# Side-chain replacements in a minibinder against a Glyco_hydro38C2 domain-containing protein

The target is a Glyco_hydro38C2 domain-containing protein, possibly just one domain of it. Its binding site spans several strands and adjoining loops, where hydrophobic patches sit among serines and acidic residues.

Target sequence: MKYPAREEFLERFGLEPFKVDPEIGLFVYREGSEGQVEVEFSFSLVMRSFQVSIFIGGVEVSVISSEGVDSISIFEYAGRSGLRIEFISELGLSKAELVLEPTIHLVWSRLV

The starting binder has 64 residues and two helices: PSATMRYLVRMYASLQQILAYLQENPAEGSEARIKEVKAKMEILKKRMAELEAEALATGEDDDN

Modelled complex:
């Protein structure tokens, strides 16, 4: 599983881990403004997982949990930056793009 | 619940859905995949139990 180092999250987004659980290789990050849109995302090296929760006004309005993560990478394109996650599942190859800047949103798609 | 516990509960639920799909749609290789999914679920279950036990103990040992 490919993933960005902690230094890359700090350099590119000003983020440090909110929580680390070494027993399962879990890293949890949070971004966003309190009272606005917030995101909590996590990945586990042991589970090969990626999860994301989006909160609006402190209310969790969306949750996506996935397994079979092949890679997590940082992208910067057209004034937007965030994470690209690629998965290999029973249903084939898929991707998610979590945009962190300038606004938080998630795009999930099947690649084939 | 802690950020770790939220992760564990959701990952376990996600794997339960994958397991149900695999059991209802048998194909070549499904048995090996089912074994893998069940092994991951056991890891998660163990970690959840450990954190629940730690939460009970830590509640008495809270450090100011």
């Amino acid at each position: 599983m490919k993933y960005p180092a902690r230094e890359e999250f700090l350099e590119r987004f000003g983020l440090e881990p909110f929580k680390v659980d070494p027993e399962i290789g879990l890293f949890v990050y949070r971004e966003g403004s309190e009272g606005q849109v917030e995101v909590e995302f996590s990945f586990s090296l042991v589970m090969r997982s990626f999860q994301v929760s989006i909160f609006i006004g402190g209310v969790e309005v969306s949750v996506i949990s996935s397994e079979g993560v092949d890679s997590i990478s940082i992208f910067e394109y057209a004034g937007r930056s965030g994470l690209r996650i690629e998965f290999i599942s029973e249903l084939g190859l898929s991707k998610a793009e979590l945009v962190l800047e300038p606004t938080i949103h998630l795009v999930w798609s099947r690649l084939v | 619940p802690s950020a770790t516990m939220r992760y564990l509960v959701r990952m376990y639920a996600s794997l339960q859905q994958i397991l149900a799909y695999l059991q209802e749609n048998p194909a070549e290789g499904s048995e090996a995949r089912i074994k893998e999914v069940k092994a991951k679920m056991e890891i998660l279950k163990k970690r959840m139990a450990e954190l629940e036990a730690e939460a009970l103990a830590t509640g008495e040992d809270d450090d100011n």

All structures and binding outcomes here are computed, and none is measured. Each mutant is built on the best design so far, called the reference, and compared with it.

## A3->H

Binder A3, in helix 1, rests against target F18 and V28. With histidine here, predicted affinity falls. The ring keeps F18 and hydrogen-bonds to target E40 but loses V28, suggesting that a larger side chain fits less snugly.

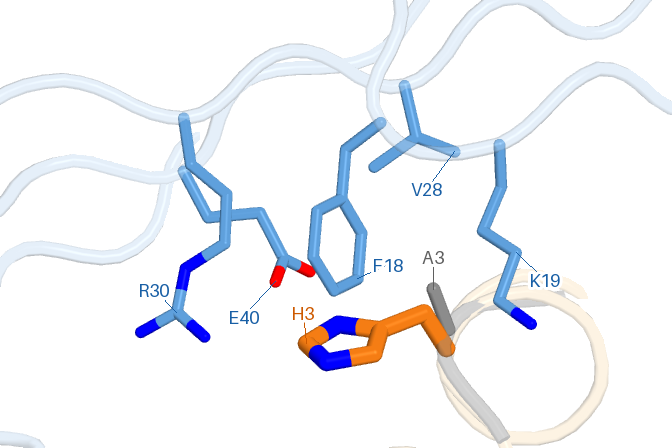
A3->H beside target F18, V28 and E40, with the old side chain gray, the new one orange and target residues blue. These views use one predicted model apiece and draw its polar contacts as dashes; only those that persist from model to model count as bonds in the text.

## T4->R and R47->L

Binder T4 lies against target D21 and L26, while R47, in helix 2, forms a salt bridge with target D21 and touches E23. The mutant is predicted to bind far worse. It has no reliable placement on the target; crowding at position 4 or lost charge pairing at 47 could be responsible.

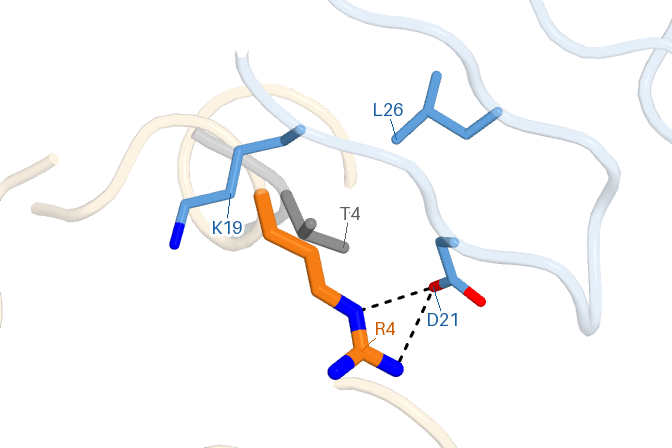
T4->R with target K19, D21 and L26.

## R6->Q and K40->N

Binder R6 pairs with target E40, near the like-charged R30. Binder K40 lies along target M47, hydrogen-bonds to its backbone and pairs with E67. The calculation disfavors this mutant. Q6 has no steady partner and N40 merely touches M47, so lost polar bonds at either position may explain the result.

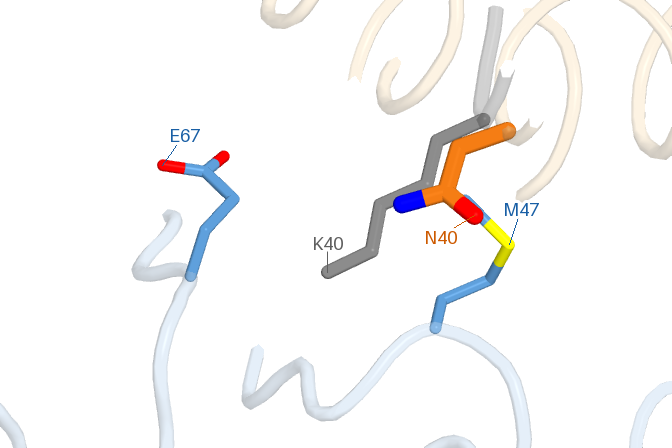
K40->N with target M47 and E67.

## R6->K

Lysine replaces binder R6, the partner of target E40. Predicted affinity is about the same. K6 still sits near target R30 and keeps the salt bridge, so either positive side chain seems adequate. The reference retains R6.

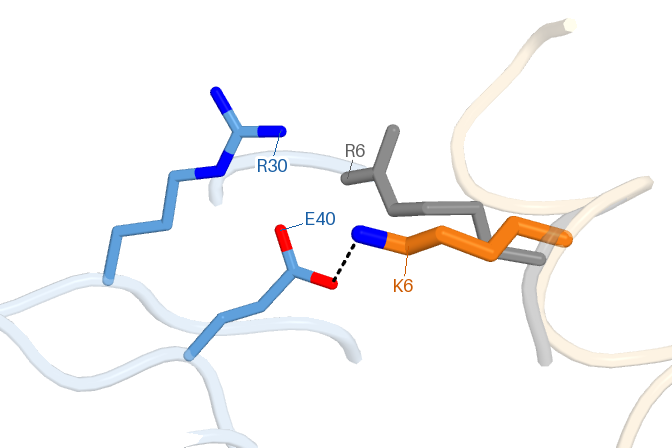
R6->K with target R30 and E40.

## R10->Y and R47->F

Binder R10 hydrogen-bonds to target S53, pairs with E60 and touches V63; binder R47 pairs with target D21. The aromatic pair comes out behind in the prediction. Y10 meets target Q51 and V63 and hydrogen-bonds to E60, while F47 meets target E23 and I24. Both original salt bridges are gone, which probably matters on this acidic surface, even though binder R6 now reaches S53 and E60.

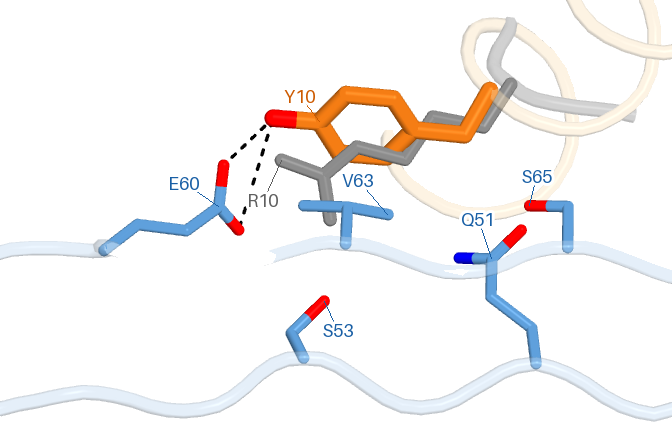
R10->Y with target Q51, S53, E60 and V63.

## A3->L

Leucine takes the place of binder A3, against target F18 and V28. This mutant is predicted to bind more weakly. Like histidine, leucine keeps F18 and loses V28, which points to size as the problem more than polarity.

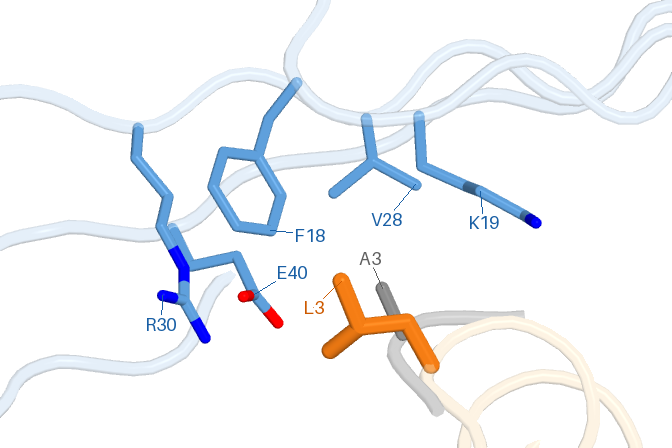
A3->L with target F18 and V28.

## Y21->R and R47->F

Binder Y21 only grazes target E90 and L91, whereas binder R47 engages target D21 and E23. Predicted affinity falls sharply. No dependable bound structure emerges, leaving the cause unclear, although every mutant so far that removes the charge at 47 has lost ground.

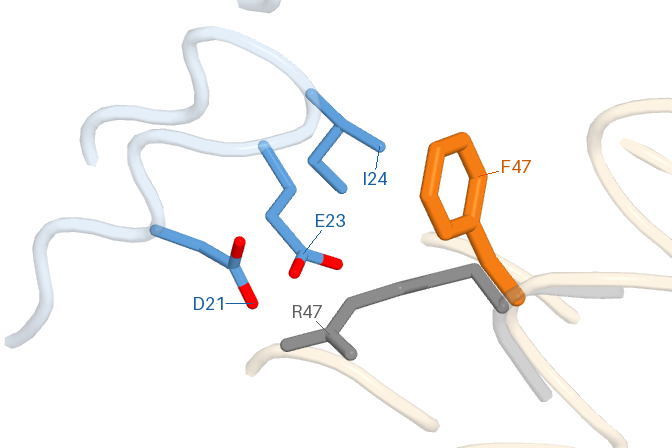
R47->F with target D21, E23 and I24.

## P1->M and I18->K

Binder P1 has no lasting target contact, and I18, in helix 1, just brushes target E90. The prediction is essentially level, and neither replacement is kept. M1 stays free. K18 forms a salt bridge with target E67 as binder R33 loses its own, apparently trading one pairing for another.

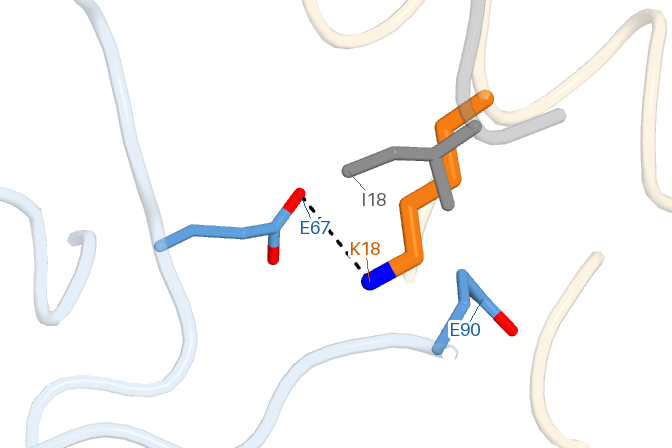
I18->K with target E67 and E90.

## S14->L

Binder S14, midway along helix 1, scarcely reaches target S65. The leucine mutant is predicted to bind better and becomes the reference. L14 lies across target S65, S66 and E67, and binder M11 gains contact with target M47. The longer nonpolar side chain probably fills space over the strand that serine leaves open.

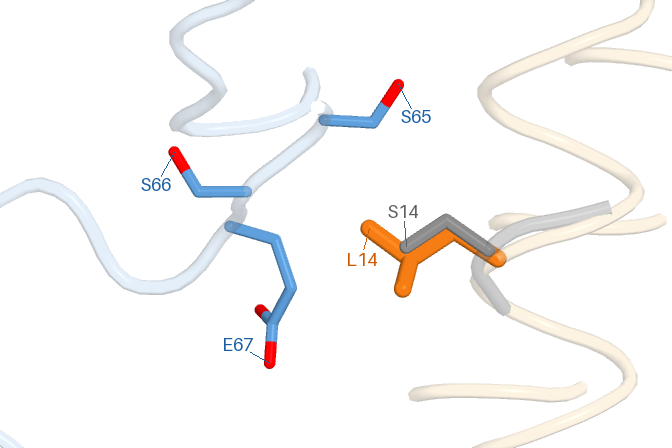
S14->L with target S65, S66 and E67.

## R33->Y and L44->R

In helix 2, binder R33 pairs with target E67 and E90, and binder L44 leans on target M47. The calculation strongly disfavors the mutant. Its bound position is uncertain, but removing the salt bridges or pressing a charge against methionine could each be costly.

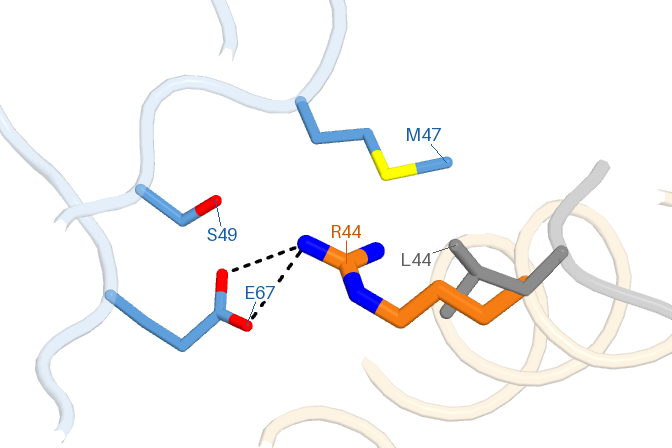
L44->R with target M47, S49 and E67.

## N64->Q

N64, at the binder's C terminus, skims target F18 and K19. Predicted binding hardly changes, and N64 stays. Glutamine finds no stable contact, as might be expected of a loose tail.

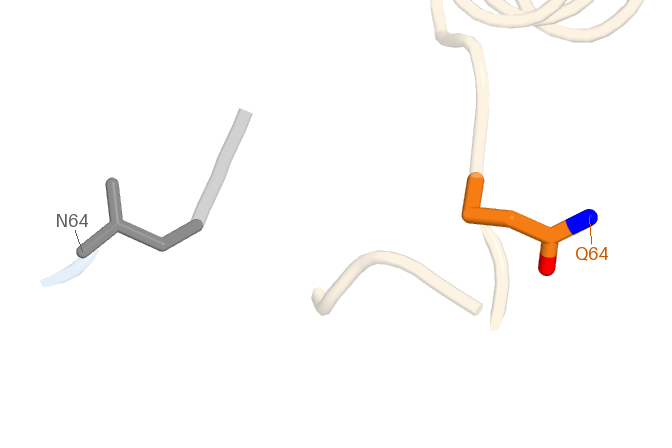
N64->Q, with the old binder laid onto the new pose and no target residue close enough to draw.

## D63->E

Binder D63, in the same tail, has no consistent target partner. The mutant comes out about even in the prediction and is set aside. Glutamate also stays unengaged, so its extra reach seems to offer nothing.

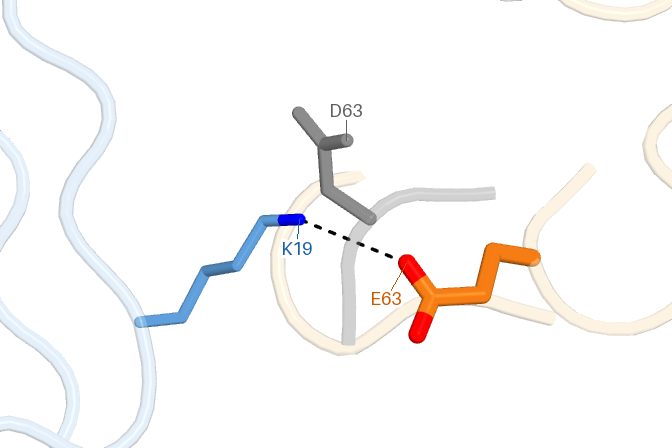
D63->E with target K19, the old binder laid onto the new pose.

## Y7->F and L8->A

Binder Y7 nestles among target I24, L26, S44, S49 and Q51 and hydrogen-bonds to S49. Binder L8 is now only marginally in touch with I24. Predicted affinity rises, and both replacements join L14 in the reference.

F7 loses the bond to S49 but keeps those neighbors, adds target M47 and makes a backbone hydrogen bond with Q51. A8 has no steady contact. Nearby, binder T4 hydrogen-bonds to target D21, and binder A3 regains target V28, a contact lost with S14->L. Dropping the hydroxyl or trimming the leucine may let helix 1 settle better; neither replacement is tested alone.

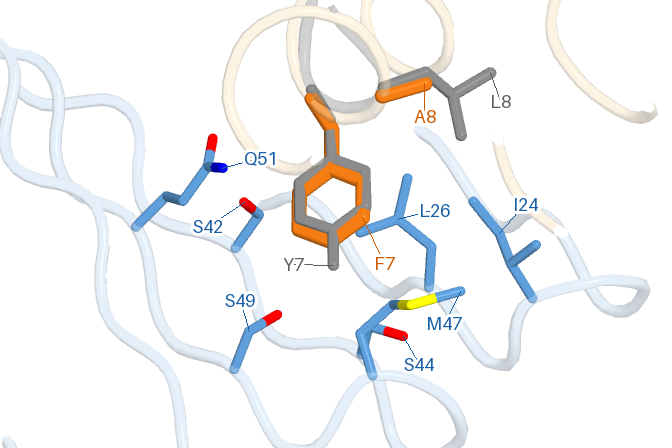
Y7->F and L8->A with target I24, L26, S44, M47, S49 and Q51.

## Q23->R

Binder Q23, in helix 1, makes no regular contact with the target. The calculation shows no real preference, so Q23 remains. Arginine finds no partner either, and new contacts from binder L22 and R33 to target E90 bring no evident benefit.

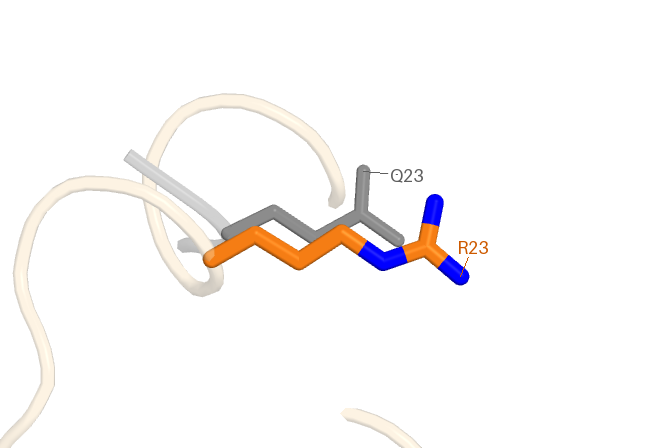
Q23->R, with no target residue close enough to draw.

## R47->K

Binder R47 now pairs with target D21 and E23 and touches I24. Lysine is predicted to bind about equally well and is not adopted. It preserves these contacts, suggesting that a long positive side chain is what counts here.

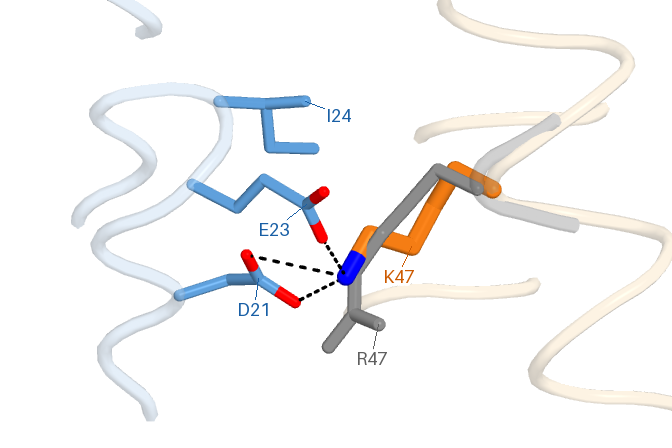
R47->K with target D21, E23 and I24.

## R33->K and K40->I

Binder R33 bridges target E67 and E90, while binder K40 bonds to target E67 and the M47 backbone. The mutant comes out far behind in the prediction. K33 keeps only E67, and I40 touches M47 without either polar bond. Lysine's shorter reach, isoleucine's lack of a charged tip, or both may be to blame.

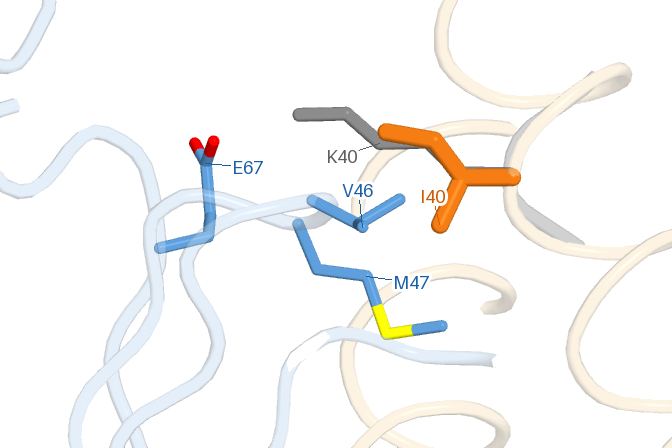
K40->I with target V46, M47 and E67.

## I18->V

Binder I18 now sits against target E67. With valine, predicted affinity holds roughly steady, and the reference keeps I18. The smaller side chain still reaches E67, as binder L14 now does. Binder K40 loses its salt bridge to E67, so that bond alone appears dispensable.

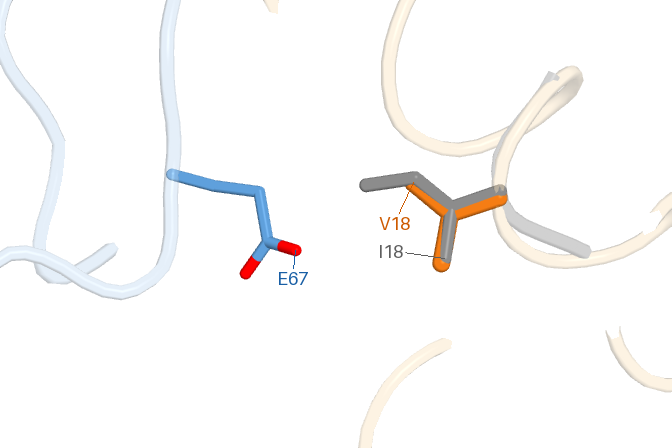
I18->V with target E67.

## E50->K

Binder E50, in helix 2, lies close to the similarly negative target E23. Reversing its charge leaves predicted binding about the same, and E50 stays. K50 does form a salt bridge with E23, but such pairs may gain little where water competes for the charges.

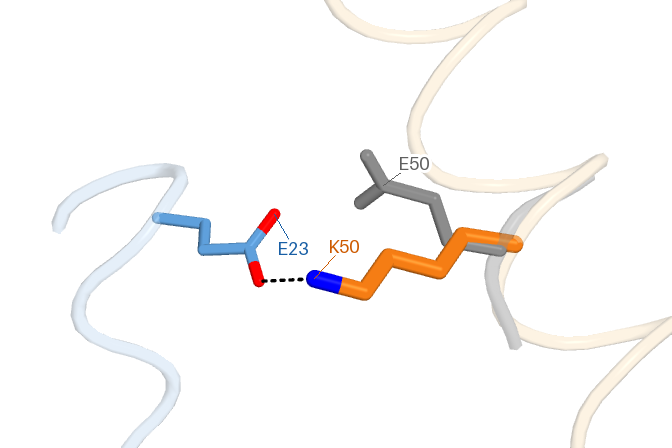
E50->K with target E23.

## The final design and what the target wants

The best design carries Y7->F, L8->A and S14->L. It is predicted to bind far better than the starting binder, with a confidently modelled interface.

Final sequence: PSATMRFAVRMYALLQQILAYLQENPAEGSEARIKEVKAKMEILKKRMAELEAEALATGEDDDN

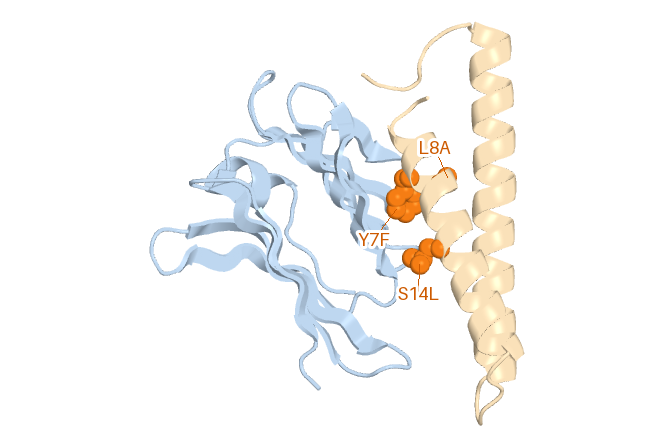
The final complex, with the target pale blue, the binder pale orange and side chains that differ from the start as orange spheres.

Along binder helix 1, the predictions favor close nonpolar packing: a small alanine at 3 against target F18 and V28, phenylalanine at 7 together with alanine at 8, and leucine at 14 over target S65 and S66. Binder M11, I43 and L44 supply hydrophobic contact around target M47.

Around this core, they favor positive side chains facing the target's acids. Arginine or lysine serves at binder 6, opposite target E40, and at 47, opposite target D21 and E23. Binder R10, R33 and K40 are best retained, though the evidence comes only from paired replacements.

The calculations argue against bulk at position 3 and, less directly, against removing those positive charges or introducing arginine at 4, 21 or 44. Conservative changes to the tail and new salt bridges from 18 or 50 offer no predicted gain.